How does a small helical protein grip a surface where oily side chains lie among charged ones? This site mixes leucines, isoleucines and a cysteine with arginines, lysines and histidines, so a binder has to cover nonpolar surface without leaving polar groups stranded. Our target is a bacterial PTS EIIA type-2 domain-containing protein.

Target sequence: MKILDLIDPQCIKLELESRKKKELAEEMADLLFQSGKIKEKEKVKETMMEREKKGSSGIGEGIAIPHIMSSEVSQTLMAFGQSKKGINFASIDGKPIYLVFLLIGPANDAMLHLKILAKLCRFLHNSLFKEALLNANSKEEIIQAFAEEEKREG

Starting 92-residue minibinder: SYAESFYRFAERFEEVFPDDEDLTQVLEAVRSYVEDGDDEPYDRAMDRYPRERDIRSELAAIRFLYRSGDEPLFARALEELIRELVERARRQ

Predicted starting complex, target first:
């Protein structure tokens, strides 16, 4: 399965407005809600914040991968956000995040959830892929970056 | 705990791959996160398996899940890594 198959273009947001963790959870949940992917955005926001209590999904190098299981979705999907300004996400390296990958899936599909997370982490090992996402100025450039990495590493 | 998950993984790893020097980098990468929080063994392991996408995926996930505090998925990723390594050994 291609990672891009999990990302509806309506769930791609450049210029995230958030400056800190709680705002980001709200903004990403709202992105899913406005695109019709979830019905209860407050529940998704709360689940994201609960997940973050286990440990920050901002694991350094400007990247956060919030990953949650929720009954709000019937299939695994991803939302992507980019912030040029940086978001204070309490990352383990103490630095802001600029790329956000929200992975959300139903509880009964944890193995697919892990497989997608693992594939995304492998992609993010490639500095060229990260730089393409950081430097993108349109949804089309984001989509192209995922498509090129899938072609190279898929 | 992460330590318990790692020691269970290491025990299974040594049961399945006794004295397998080719896979030492994999064990070192996982051990380095649990004991030292060190990325260098991970980078070496990724470089050693440039075309083994499944192994690379599981190594990358293990690094992320350790750092992000997701111990249940970390334990699952370790099990998947064993499975992938066994499958690789069966292919040659």
């Amino acid at each position: 399965m291609k990672i891009l198959d999990l990302i509806d273009p309506q769930c791609i947001k450049l210029e995230l407005e958030s400056r800190k963790k709680k705002e980001l959870a709200e903004e990403m949940a709202d992105l899913l809600f406005q695109s019709g992917k979830i019905k209860e955005k407050e529940k998704v926001k709360e689940t994201m914040m609960e997940r973050e209590k286990k440990g920050s999904s901002g694991i350094g190098e400007g990247i956060a991968i919030p990953h949650i299981m929720s009954s709000e979705v019937s299939q695994t999907l991803m939302a992507f956000g980019q912030s040029k300004k940086g978001i204070n996400f309490a990352s383990i390296d103490g630095k802001p995040i600029y790329l956000v990958f929200l992975l959300i899936g139903p509880a009964n599909d944890a193995m697919l959830h892990l497989k997608i997370l693992a594939k995304l982490c492998r992609f993010l090992h490639n500095s060229l892929f990260k730089e393409a996402l950081l430097n993108a100025n349109s949804k089309e450039e984001i989509i192209q970056a995922f498509a090129e990495e899938e072609k190279r590493e898929g | 705990s992460y330590a318990e998950s790692f020691y269970r993984f290491a025990e299974r790893f040594e049961e399945v791959f006794p004295d397998d020097e080719d896979l030492t980098q994999v064990l070192e990468a996982v051990r380095s996160y649990v004991e030292d929080g060190d990325d260098e063994p991970y980078d070496r392991a990724m470089d050693r398996y440039p075309r083994e996408r499944d192994i690379r995926s599981e190594l990358a996930a293990i690094r992320f899940l350790y750092r992000s505090g997701d111990e249940p998925l970390f334990a699952r990723a370790l099990e998947e890594l064993i499975r992938e390594l066994v499958e690789r050994a069966r292919r040659q």

Every structure and outcome here is a prediction, with no measured affinity behind it.

At the start, the binder's fourth helix makes most of the contacts, with help from the fifth. We compare each candidate with the current lead, initially this starting design.

## Candidate 1: R63M

R63M is predicted to diminish binding sharply. The binder's Arg63, on helix 4, only grazes the target's Glu61, and methionine finds no lasting partner. Binder Leu65 also loses target Leu117. Perhaps the positive charge helps near that glutamate, but such light contact hardly explains the size of the drop.

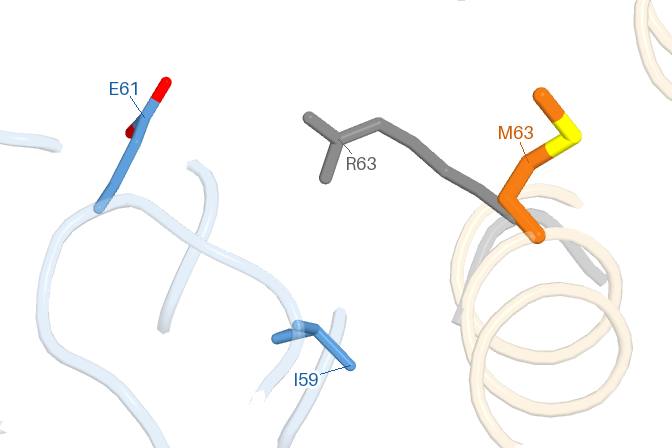
R63M near target Ile59 and Glu61, with the old side chain gray, the new one orange and target residues blue. Dashes in these pictures mark polar contacts in a single prediction; the text goes by what most predictions agree on, which may be fewer bonds.

## Candidate 2: Y42F

Y42F is predicted to be neutral. Tyr42, on the binder's third helix, just brushes target His125, and phenylalanine makes no persistent contact. The hydroxyl seems dispensable, and we stay with the starting design.

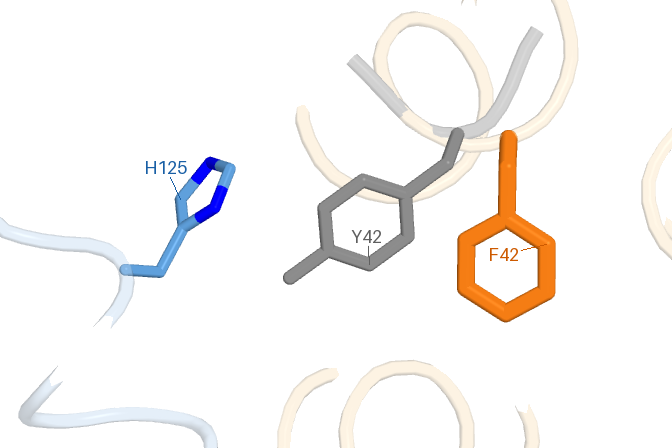
Y42F beside target His125.

## Candidate 3: F64Y

F64Y gives a poorer predicted binder. The binder's Phe64, on helix 4, nestles among target Ile59, Ile65, His67, Leu117 and Cys121. Tyrosine keeps those neighbors and adds hydrogen bonds to His67 and the Ile65 backbone, while binder Leu65 loses Leu117. Those bonds may not repay the cost of taking a hydroxyl out of water and fitting it into a largely nonpolar pocket.

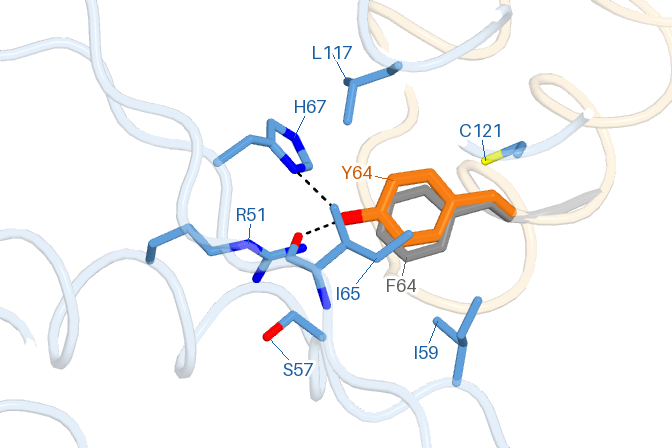
F64Y among target Ile59, Ile65, His67, Leu117 and Cys121.

## Candidate 4: M46S+A61I

M46S+A61I is predicted to be strongly deleterious. In the current lead, Met46 on helix 3 rests against target His125, and Ala61 on helix 4 against target Ala118. The candidate has no reliable placement on the target. Isoleucine may crowd a close alanine-to-alanine fit, but we cannot separate that from the loss of methionine.

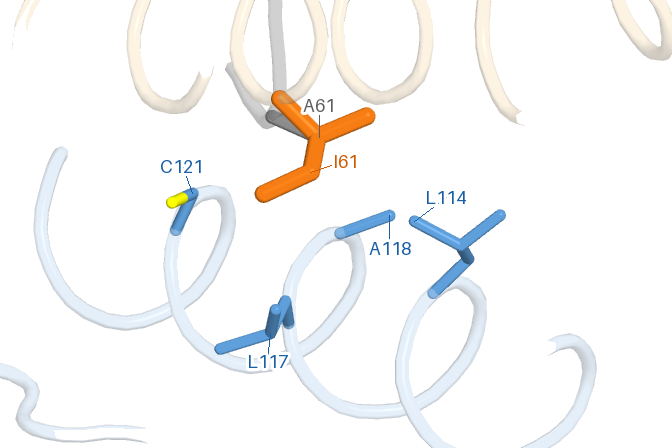
A61I near target Leu114, Leu117, Ala118 and Cys121.

## Candidate 5: A60L+L65F

With A60L+L65F we get a better predicted binder. Both positions lie on helix 4. Leu60 keeps alanine's contacts with target Cys121 and Arg122 and reaches His125, while Phe65 keeps target Leu117 and adds Leu114. The binder's loop residue Asp70 gains a salt bridge to target Arg51 and leans on His67, although binder Met46, Arg56 and Ala77 lose packing.

The larger side chains plausibly cover more nonpolar surface, though neither can claim the credit alone. We carry both forward in the current lead.

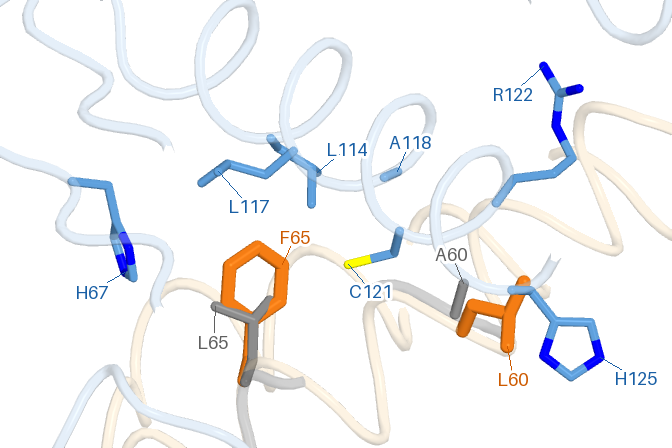
A60L+L65F against target Leu114, Leu117, Cys121, Arg122 and His125.

## Candidate 6: R76E

Predicted binding falls steeply with R76E. Arg76, on binder helix 5, lightly touches target Ala110, Met111 and Leu114. Glutamate still skims the last two, but binder Glu80 loses its hold on Met111. A new negative charge one turn from Glu80 could unsettle this helix, though the contacts alone leave the large effect unexplained.

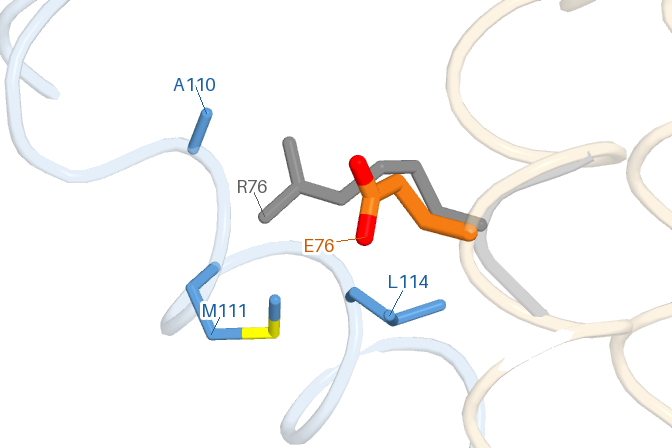
R76E near target Ala110, Met111 and Leu114.

## Candidate 7: R53T+L73V

R53T+L73V is a far poorer predicted binder. The binder's Arg53, on helix 4, lies against target Arg122 and Glu153, hydrogen-bonding through its own backbone to Arg122 and also to the backbone of Arg152. Leu73, on helix 5, meets target Leu114. The candidate yields no trustworthy complex. Both replacements are shorter and beta-branched, so either might sacrifice reach or helix stability.

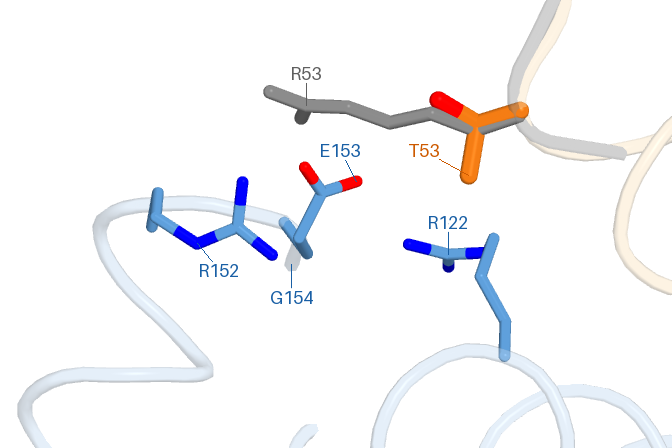
R53T overlaid on the earlier design's pose, near target Arg122, Arg152, Glu153 and Gly154.

## Candidate 8: F64Y

F64Y, now alongside Leu60 and Phe65, is predicted to be severely deleterious. Binder Phe64 occupies the same target pocket as before, but this time the tyrosine version has no dependable binding position. The bulkier neighbors may leave less freedom to accommodate a hydroxyl.

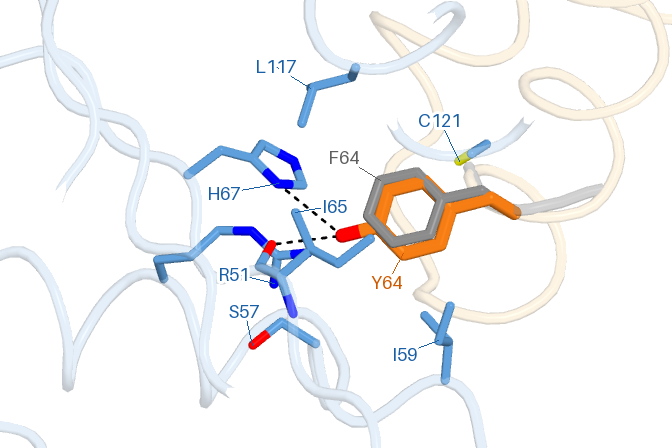
F64Y with target Ile59, Ile65, His67, Leu117 and Cys121.

## Candidate 9: S57I+A77Y

For S57I+A77Y, the prediction is greatly diminished binding. Ser57, on binder helix 4, sits against target Ala118 and hydrogen-bonds to Arg122, while Ala77 on helix 5 grazes target Leu114. No convincing complex emerges after the change. Both small residues become bulky, and either could prop the surfaces apart.

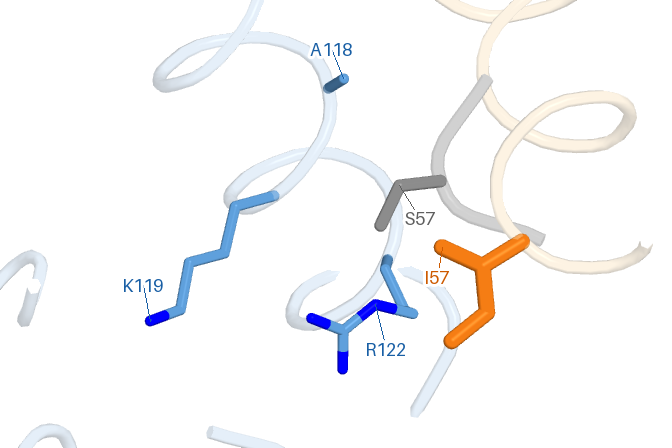
S57I superimposed on the earlier design's pose, beside target Ala118, Lys119 and Arg122.

## Candidate 10: A61K+R76W

A61K+R76W is also predicted to be highly deleterious. Lysine replaces the binder alanine facing target Ala118, and tryptophan replaces the arginine skimming target Ala110, Met111 and Leu114. The binder's placement becomes uncertain. Crowding at position 61 would agree with candidate 4, but replacing Arg76 has already proved costly alone, so the blame stays unassigned.

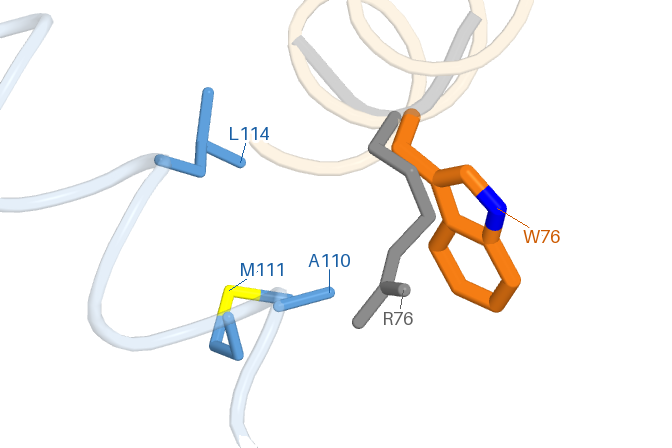
R76W placed on the earlier design's pose, near target Ala110, Met111 and Leu114.

## Candidate 11: E58Y

E58Y is predicted to boost binding. Glu58, on binder helix 4, makes only glancing contact with target Leu114 and Ala118, whereas tyrosine settles against both. An aromatic ring probably suits this nonpolar patch better than a carboxylate does. Binder Asp70 stops packing against target His67, but the balance is favorable, and Tyr58 joins the current lead.

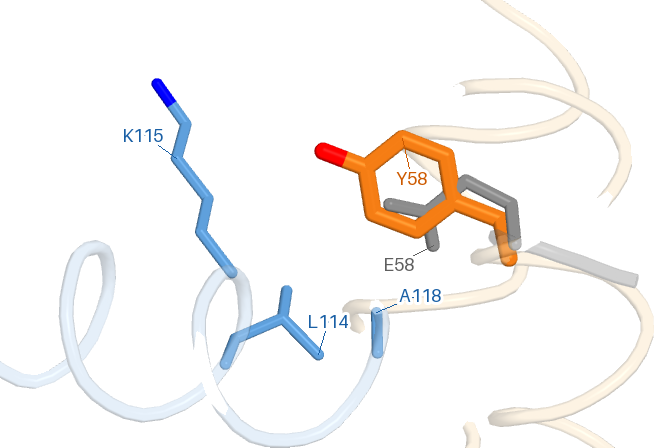
E58Y beside target Leu114, Lys115 and Ala118.

## Candidate 12: F65Y+A77S

F65Y+A77S makes a much poorer predicted binder. Binder Tyr65 lies on target Leu114 and Leu117 just as phenylalanine does, and Ser77 brushes Leu114 just as alanine does. The contacts therefore offer no explanation. Each mutation brings a hydroxyl near leucine, which may be costly, but neither is tested alone.

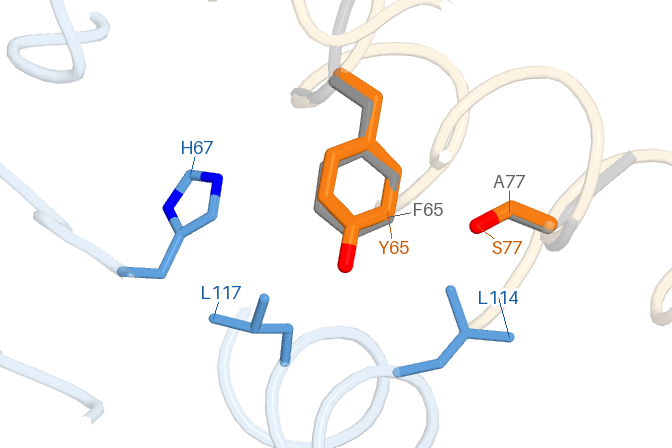
F65Y+A77S near target His67, Leu114 and Leu117.

## Candidate 13: R53F+F64M

R53F+F64M is predicted to be deleterious. Binder Phe53 retains the contacts with target Arg122 and Glu153 and removes a positive charge beside Arg122, but forfeits hydrogen bonds to the backbone of target Arg152 and Gly154. Met64 keeps target Ile59 and Cys121 while losing Ile65 and His67, and binder Ser57 no longer packs against Arg122. Any relief of repulsion seems outweighed by the combined losses.

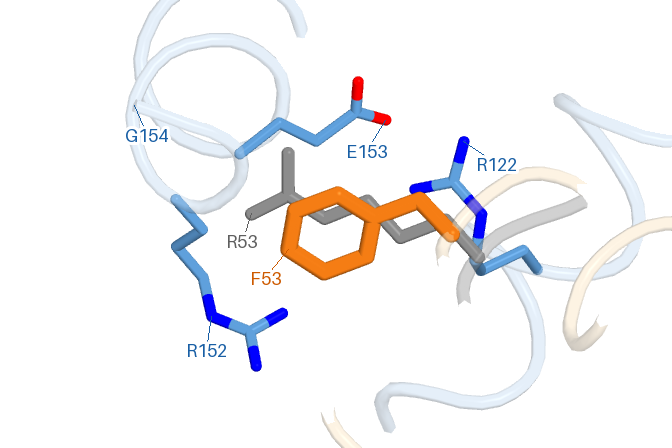
R53F near target Arg122, Arg152, Glu153 and Gly154.

## Candidate 14: F64I

Binding is predicted to diminish with F64I. Like methionine, isoleucine at binder position 64 touches target Ile59 and Cys121 but misses Ile65 and His67. This single mutation suggests that being hydrophobic is not enough, and that the pocket favors the reach and flat shape of the ring.

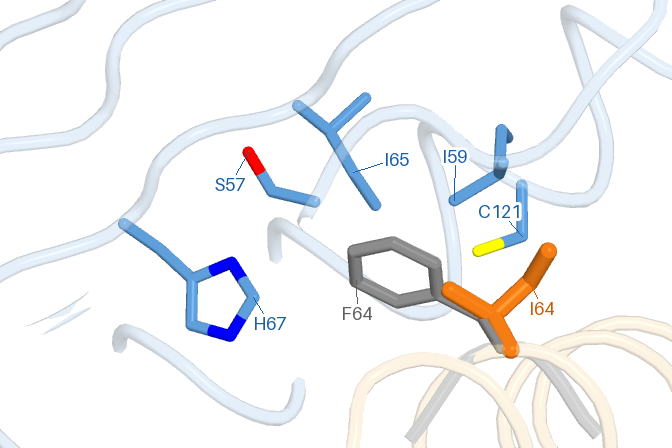
F64I among target Ile59, Ile65, His67 and Cys121.

## Candidate 15: F17I

The predicted effect of F17I is neutral. Position 17 lies in a binder loop, where neither side chain keeps contact with the target. The current lead stands.

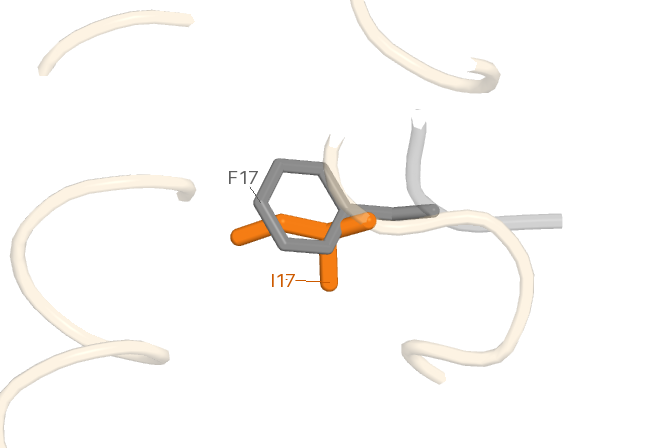
F17I, with no target residue near enough to be drawn.

## Candidate 16: F65N

F65N leaves us with a poorer predicted binder. The binder's Phe65 covers target Leu114 and Leu117, while asparagine merely skims Leu117 and His67. Binder Phe64 picks up Leu117, apparently without compensating. A short polar amide is probably an inadequate cover for these leucines.

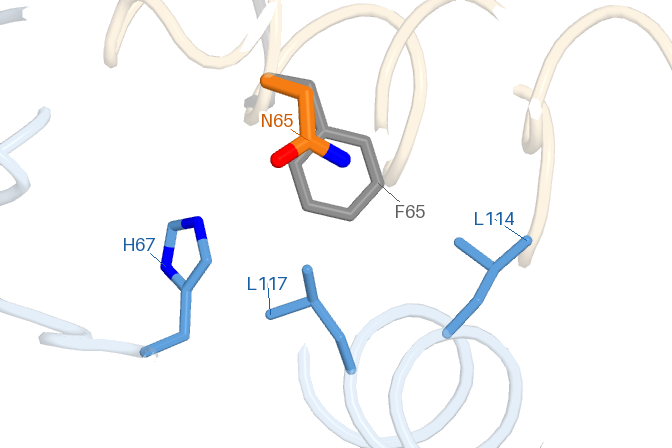
F65N beside target His67, Leu114 and Leu117.

## Candidate 17: S57A+E84A

S57A+E84A is predicted to be neutral. Binder Ala57 still fits against target Ala118 and Arg122, without serine's hydrogen bond, and position 84 on helix 5 has no lasting target contact either way. Binder Arg67 gains target Ile59, while Arg53 loses its bond to the Arg152 backbone. Small size may matter more than the hydroxyl at position 57. Neither mutation is kept.

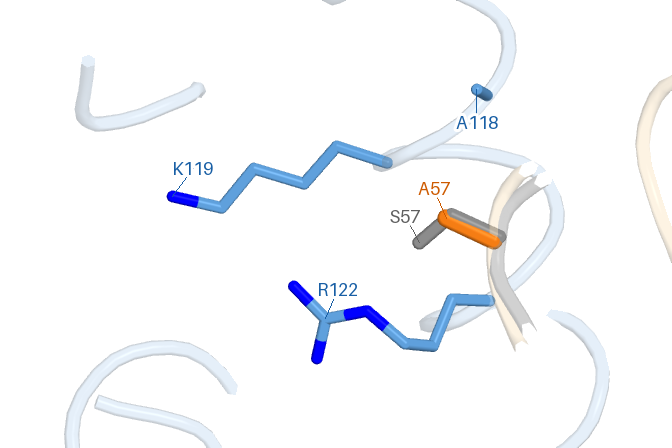
S57A near target Ala118, Lys119 and Arg122.

## Candidate 18: F64Q

F64Q is predicted to diminish binding drastically. Glutamine holds on to target Ile59 and Cys121 but loses Ile65 and His67, and binder Ser68 gives up its hydrogen bonds to target Arg51. The likely trouble is a side chain that both underfills the pocket and brings polarity into it.

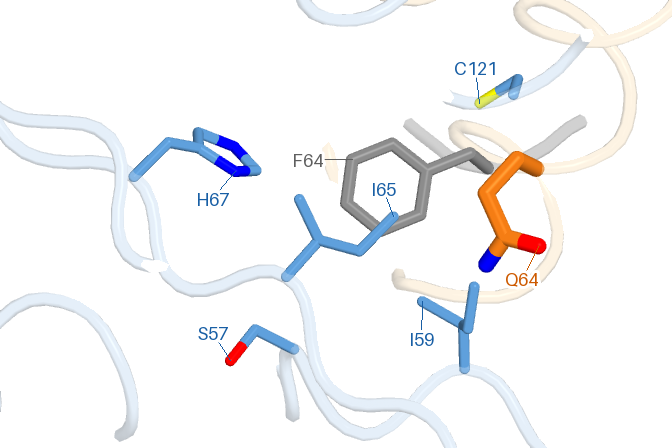
F64Q among target Ile59, Ile65, His67 and Cys121.

## What this target wants

The best design overall is candidate 11, carrying E58Y+A60L+F64's unchanged ring+L65F on helix 4. It is a better predicted binder than the start, and its interface is modelled with confidence.

Final sequence: SYAESFYRFAERFEEVFPDDEDLTQVLEAVRSYVEDGDDEPYDRAMDRYPRERDIRSYLLAIRFFYRSGDEPLFARALEELIRELVERARRQ

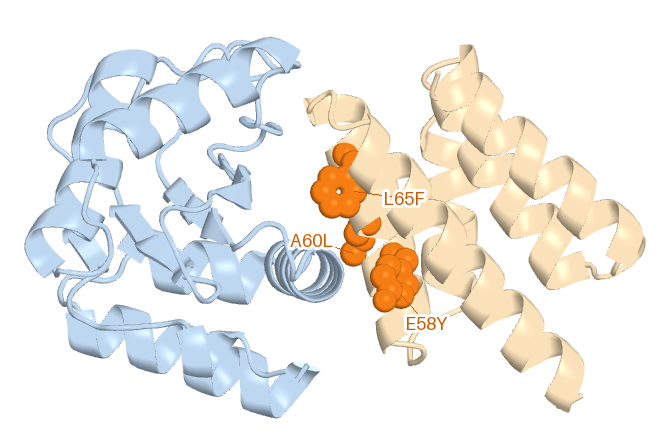
The final complex, with the target pale blue, the binder pale orange and side chains that differ from the start as orange spheres.

The predictions favor a nonpolar face on binder helix 4, centered on Phe64 in the pocket of target Ile59, Ile65, His67 and Cys121. Tyrosine, isoleucine and glutamine all fare worse there, as does methionine in a double mutant. Around it, they favor Tyr58 over target Leu114 and Ala118, and the pairing of Leu60, reaching target His125, with Phe65, covering Leu114 and Leu117. Binder positions 57 and 61, facing Ala118, appear best kept small, although that evidence comes from double mutants.

Polar contacts frame this face in the model: binder Arg53 meets the target's C-terminal backbone, Ser68 meets Arg51, and Asp70 meets His67. From helix 5, Leu73 and Glu80 rest on target Leu114 and Met111. The predictions also favor keeping binder Arg63 and Arg76, despite their light contacts. What they discourage is polarity at positions 64 and 65, a smaller side chain in the central pocket and, more tentatively, bulk where the two proteins already fit closely.